# Mutating a minibinder against ribosomal protein eS24

The target is small ribosomal subunit protein eS24 from Nanoarchaeota.

Target sequence: MDIKILERRENKLLNREEVYAIADHRGEPTPKREDIKKKVAAMIGKSEDLIVVLKIISSYGLQRSKVILHVYNSKEDMMKVEPKYILKRNKIIQ

Starting binder sequence: QEENKEEREEEYKEVKEEYREYYNELIEDMYEVLKRGDEDAEEEVQDIIEAMKYLRKKFEEFLKQQ

The structures and binding effects described here all come from prediction, and none has been measured.

(1) The first variant makes E18->N and Y22->E in the binder's first helix. Binder E18 lies against target N11 and K12 and hydrogen-bonds to the backbone of K12 and L13, while Y22 touches target L14, R16 and V81. Predicted affinity improves, and this variant becomes the parent. N18 keeps both backbone bonds. E22 gives up V81 but stays against L14 and forms a salt bridge with R16, as does binder E25. Pairing that arginine with acids plausibly helps, though either mutation could be responsible.

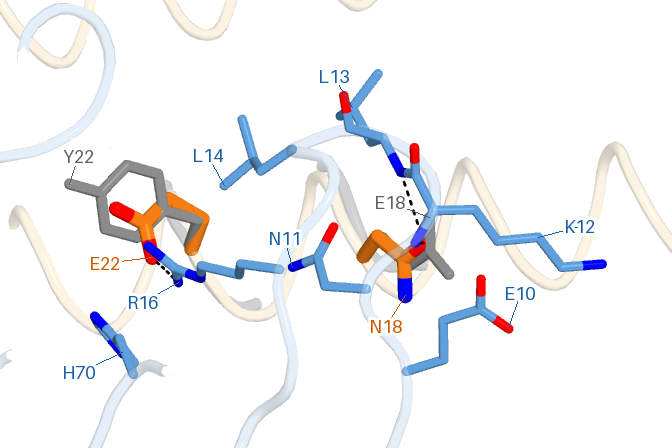
E18->N and Y22->E near target N11, K12, L13, L14 and R16, with old side chains in gray, new ones in orange and target residues in blue. The close-ups each come from a single predicted structure, whose polar contacts are dashed; the text follows the consensus of the predictions, so the two can differ.

(2) Next come K16->R, A51->S and L55->A. Binder K16 has no lasting contact, A51 rests on target P83, and L55 on target L14. The affinity prediction comes back flat, so the parent stays. The new arginine is also out of contact, S51 adds a hydrogen bond to the target's V81 backbone, and A55 only grazes L13 and L14. The added bond may offset the lost packing, or both may matter little.

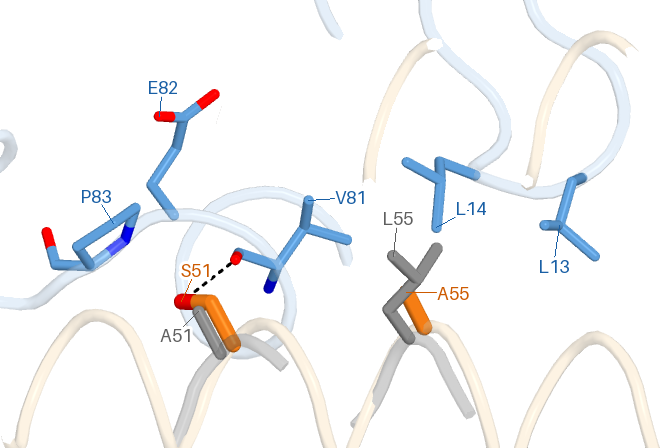
A51->S and L55->A beside target L13, L14, V81 and P83.

(3) This variant pairs E25->M with A51->S. Binder E25 bridges to target R16 but also sits near the target's acidic E18, and A51 touches P83. Modelled binding holds steady. M25 just brushes target L54 and H70, and S51 again bonds to the V81 backbone. Removing the acid drops an attraction and a repulsion together, which may roughly cancel.

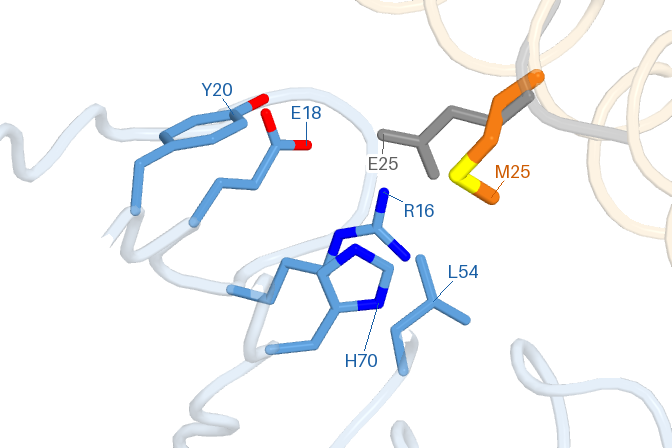
E25->M among target R16, E18, L54 and H70.

(4) The mutations are E14->Q, V33->I and F59->N. In the parent, binder E14 forms a salt bridge with target K12, V33 hardly reaches Y85, and F59 leans on L13. The variant shows unchanged binding in the prediction. Q14 still lies along K12 without the charge pair, I33 reaches Y85 properly, and N59 largely leaves L13. The binder's E25 also loses its bridge to R16. Neither bridge appears essential, unless the extra packing compensates.

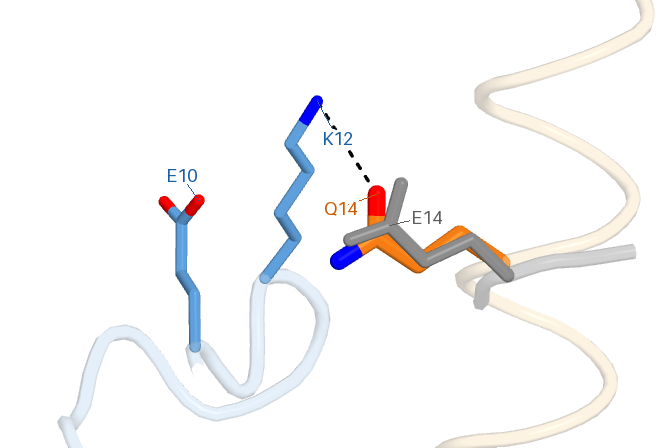
E14->Q near target E10 and K12.

(5) Here E21->W, E44->I and D47->L replace acids with hydrophobic residues. Binder E21 pairs with target R9, and E44 touches Y85 and pairs with R89. D47 lies against P83, K84 and Y85 and hydrogen-bonds to the Y85 backbone. The variant is predicted to bind far more loosely than the parent. No reliable bound structure emerges, so there are no new contacts to read. One suspect is L47, whose side chain cannot accept a backbone hydrogen bond, but the lost charge pairs could matter too.

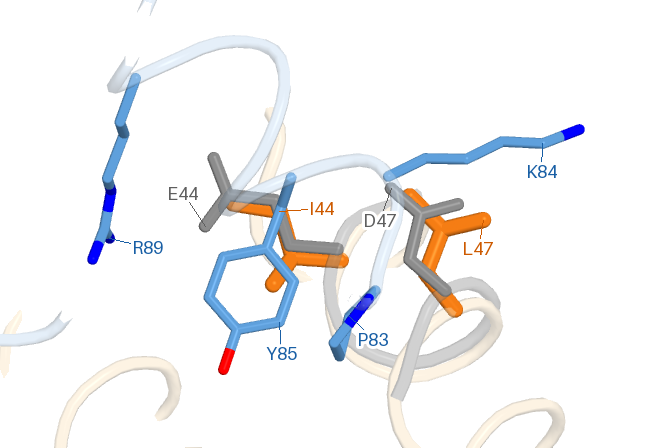
D47->L and E44->I with target P83, K84, Y85 and R89.

(6) Now the binder takes L26->I, E28->D and D29->E. L26 grazes target P83, and both acids form salt bridges with target K55. The result is a predicted loss of affinity. I26 and D28 make no lasting contacts, and E29 turns to pack against and hydrogen-bond with Y85. The binder's E25 also loses target R16, and its L55 loses L14. These scattered losses may add up to more than the new bond repays.

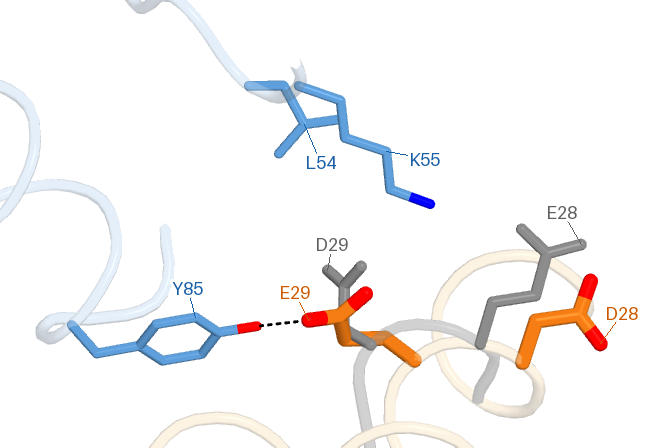
D29->E and E28->D near target L54, K55 and Y85.

(7) This variant combines N18->H, E22->D and E44->I. Binder N18 holds the target backbone at K12 and L13, E22 touches L14 and R16, and E44 touches Y85 and R89. Predicted affinity worsens. H18 bonds to the target's E10 backbone instead. D22 keeps the R16 bridge and bonds to N11, but leaves L14 and sits near the target's E18. I44 keeps Y85 but cannot pair with R89. Each mutation gives something up, and the cost may be shared.

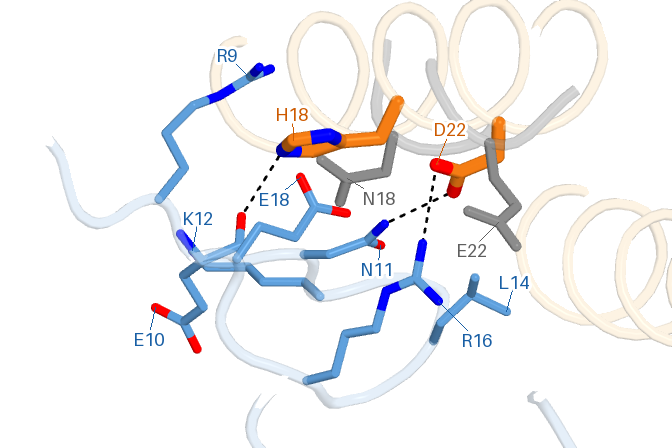
N18->H and E22->D with target E10, N11, K12, L14, R16 and E18.

(8) In the second helix, the mutations are E43->D and Y54->D. Binder E43 pairs with target K88, and Y54 lies across K80 and V81. The affinity prediction is sharply down. Neither aspartate keeps a contact, and binder D47, L55 and K58 lose their packing on target P83, L14 and L13, respectively. Replacing a broad ring with a short, charged group beside a valine probably unsettles this helix's fit, although the lost salt bridge may contribute.

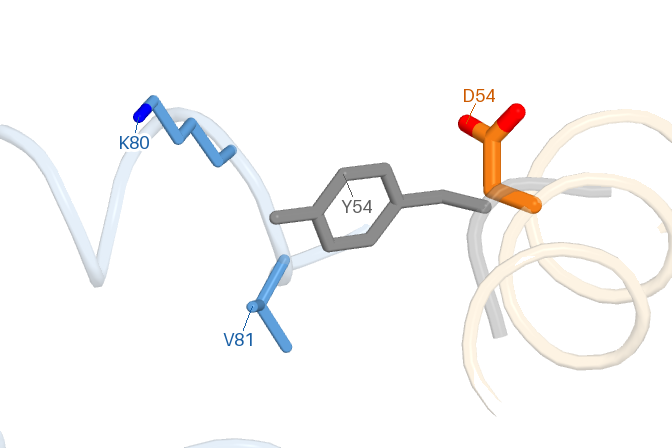
Y54->D beside target K80 and V81.

(9) E44->Q and I48->T alter binder residues that both rest on target Y85, with E44 also bridging to R89. Computed binding is steady. Q44 stays on the ring, T48 only skims it, and binder V33 moves into contact with it. The R89 bridge seems dispensable here, and neighbors may be able to share the job of covering Y85.

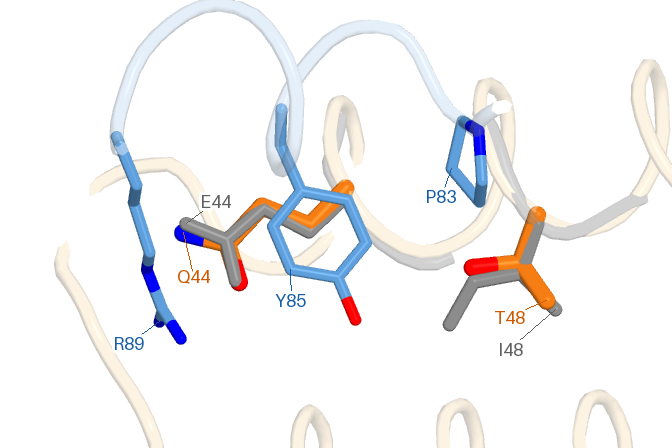
E44->Q and I48->T around target P83, Y85 and R89.

(10) Next are E25->D and F59->E. Binder E25 sits near target R16 and E18, and F59 touches L13. The variant shows much poorer predicted binding. Neither new residue holds a contact. Both E25->M and F59->N were tolerated in earlier variants, so lost contacts alone explain little. A charge near the greasy L13 may be costlier than a neutral amide, but this pair cannot establish that.

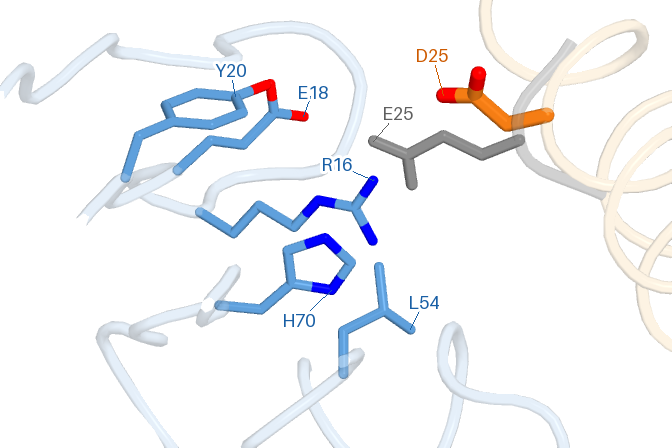
E25->D near target R16, E18, L54 and H70.

(11) The binder receives E14->S, E22->K and I48->Q. E14 pairs with target K12, E22 touches L14 and pairs with R16, and I48 rests on Y85. Binding is predicted to be far looser than the parent's. S14 loses contact, Q48 hydrogen-bonds to Y85, and K22 bridges to the target's E18. Although unchanged, binder N18 loses its backbone bonds to K12 and L13. A positive charge near R16 may shift the helix along this loop, outweighing the new contacts.

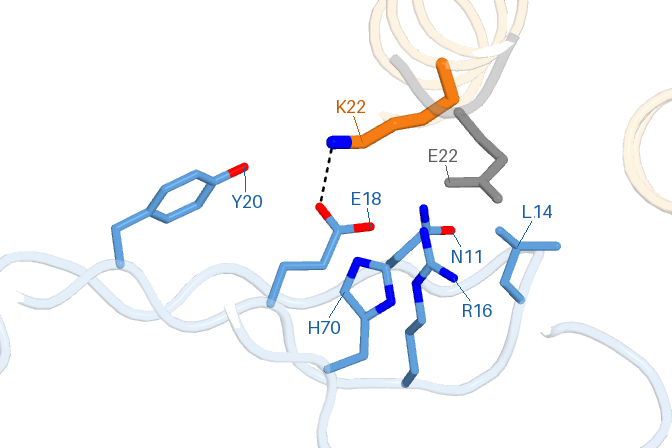
E22->K with target L14, R16 and E18.

(12) This variant carries N18->Y, E25->D and D29->I. Binder N18 bonds to the target's K12 and L13 backbone, E25 pairs with R16, and D29 with K55. Predicted affinity is on a par with the parent's. Y18 bonds to the target's E10 backbone and spreads over E10, N11 and L13. D25 takes over K55, I29 packs against Y85 and I86, and binder E32 reaches Y85 and R89. Broader packing may make up for the lost backbone bonds. Tolerating D25 here also casts more suspicion on F59->E in variant 10.

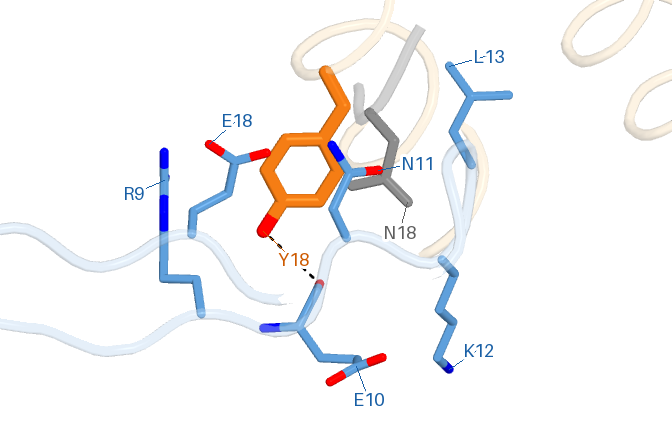
N18->Y along target E10, N11, K12 and L13.

(13) V15->I and D47->E each add a carbon. Binder V15 touches target L13, while D47 lies along P83 to Y85 and bonds to the Y85 backbone. Predicted affinity is maintained. I15 also reaches K12, and E47 preserves the backbone bond, suggesting that either acid can serve. Binder E43 loses its bridge to target K88 with no evident net cost.

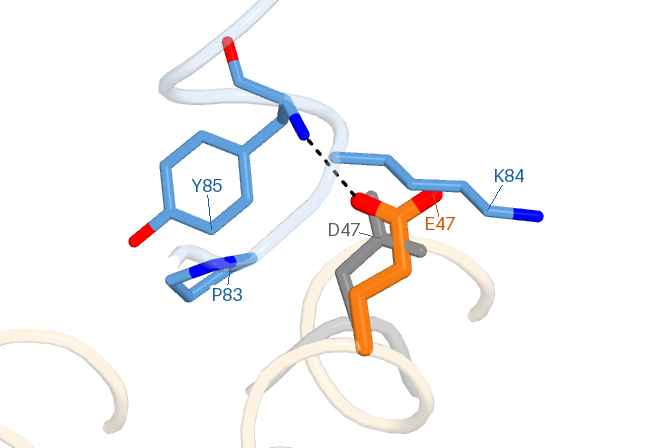
D47->E against target P83, K84 and Y85.

(14) The mutations are E28->D and R36->M. Binder E28 pairs with target K55, and R36 sits near the like-charged R89. The affinity prediction is flat. Neither replacement holds a contact, so an attraction and a repulsion disappear together. They may cancel, or both may be weak, as charge interactions exposed to water often are.

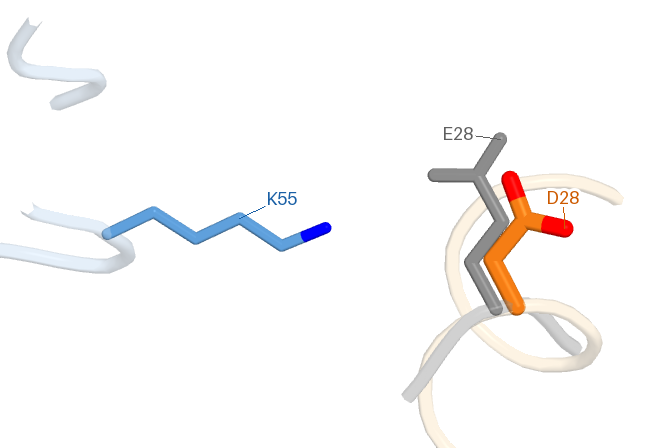
E28->D near target K55.

(15) Here the binder takes E32->L, L55->F and F59->Y. E32 pairs with target K55, while L55 and F59 rest on target L14 and L13, respectively. Modelled binding is much lower. The prediction cannot place this binder with confidence, so the cause is unclear. Larger side chains may crowd the target's leucines, especially since smaller neutral ones were tolerated at both positions.

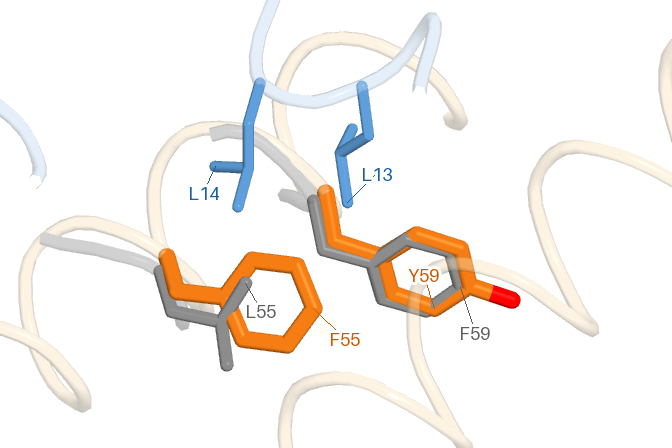
L55->F and F59->Y beside target L13 and L14.

(16) This variant makes E22->W and Y54->N. Binder E22 touches target L14 and bridges to R16, and Y54 covers K80 and V81. It shows essentially unchanged predicted binding. W22 spans target L14, R16, H70, V81 and P83, while N54 hydrogen-bonds to the K80 backbone. The tryptophan may replace the packing that the tyrosine supplied, so this does not show that Y54 can be dropped on its own.

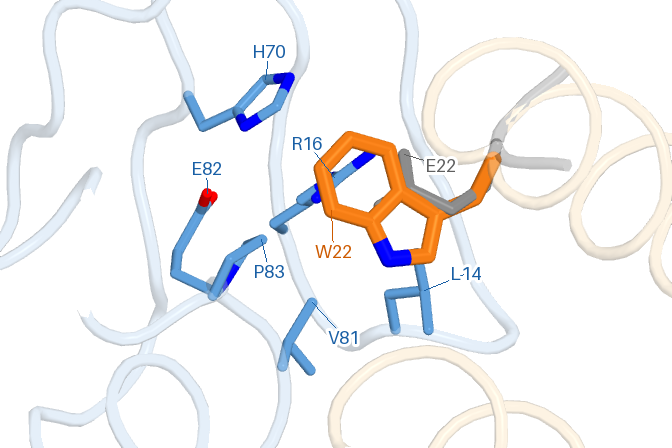
E22->W among target L14, R16, H70, V81 and P83.

(17) Next come N18->Q, D29->A and K58->L. Binder N18 bonds to the target's K12 and L13 backbone, D29 pairs with K55, and K58 lies against L13. The variant is predicted to bind more tightly and becomes the new parent. The longer Q18 keeps both backbone bonds and adds one to target E10. A29 just brushes Y85, and L58 gives L13 a fully hydrophobic partner. Better bonding and better packing are both plausible reasons, but neither is tested alone.

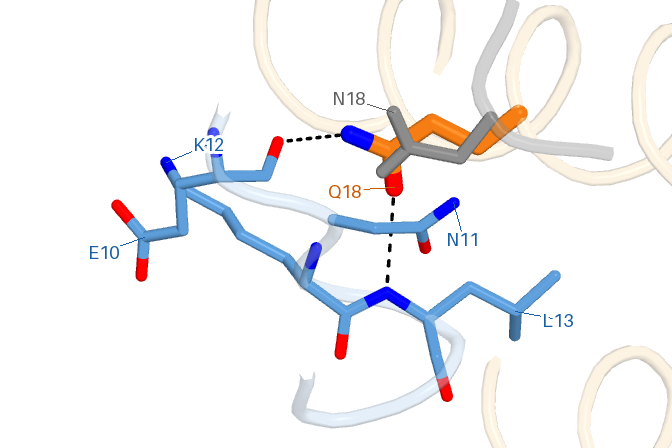
N18->Q along target E10, N11, K12 and L13.

(18) The new parent receives E6->A, V15->I and Q18->N. Binder E6 has no lasting contact, V15 touches target L13, and Q18 bonds to the backbone of E10, K12 and L13. Predicted affinity is level, and the parent is kept. A6 stays out of contact, I15 adds K12, and N18 loses the E10 bond. Unless I15 compensates, that bond adds little, pointing to L58 or A29 as the source of the previous gain.

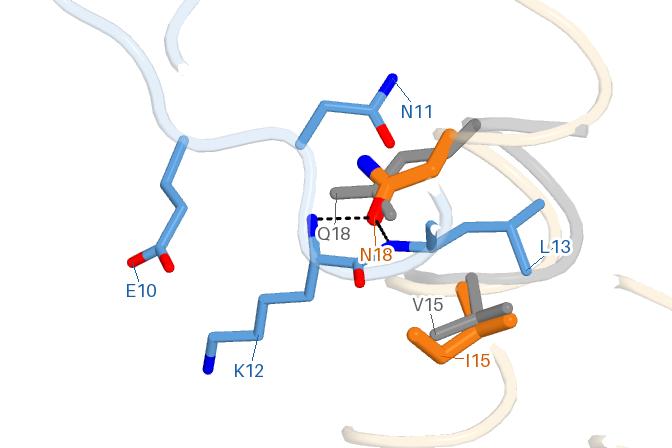
Q18->N and V15->I with target E10, N11, K12 and L13.

The best design overall is variant 17, which carries E18->Q, Y22->E, D29->A and K58->L relative to the start. It is predicted to bind far better than the starting binder, with a confidently modelled interface.

Final binder sequence: QEENKEEREEEYKEVKEQYREEYNELIEAMYEVLKRGDEDAEEEVQDIIEAMKYLRKLFEEFLKQQ

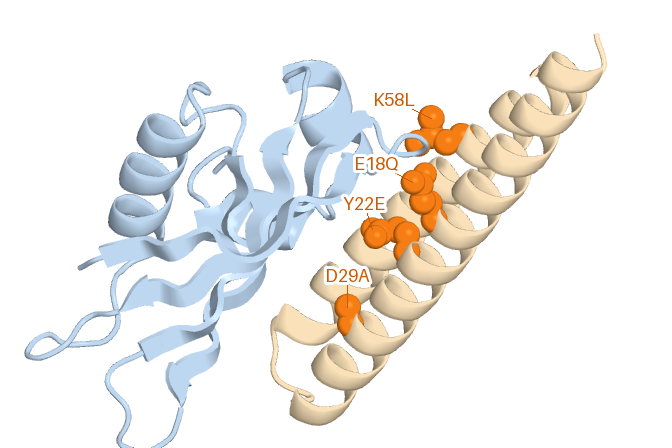
The whole final complex, with the target in pale blue, the binder in pale orange and side chains that differ from the start as orange spheres.

So what does this target want? Along its E10 to R16 stretch, the predictions favor an amide, Q or N, at binder position 18 to hydrogen-bond with the backbone. They favor hydrophobic cover for target L13 from binder V15, Y19 and L58. At binder position 22, glutamate suits both L14 and R16, and tryptophan is tolerated alongside N54.

Along the target's K80 to R89 stretch, they favor an acid at binder position 47 for the Y85 backbone, a small residue at 51 against P83, and tyrosine at 54 over K80 and V81. Binder E44 and I48 cover Y85 but accept some substitution. The salt bridges to target K12, K55, K88 and R89 each look negotiable.

The predictions disfavor variants with lysine at binder position 22, acids at 54 or 59, added bulk at 55 and 59, or hydrophobic replacements for the acids at 21, 44 and 47 together. Each warning comes from combined mutations, so it identifies a risk without proving which residue is to blame.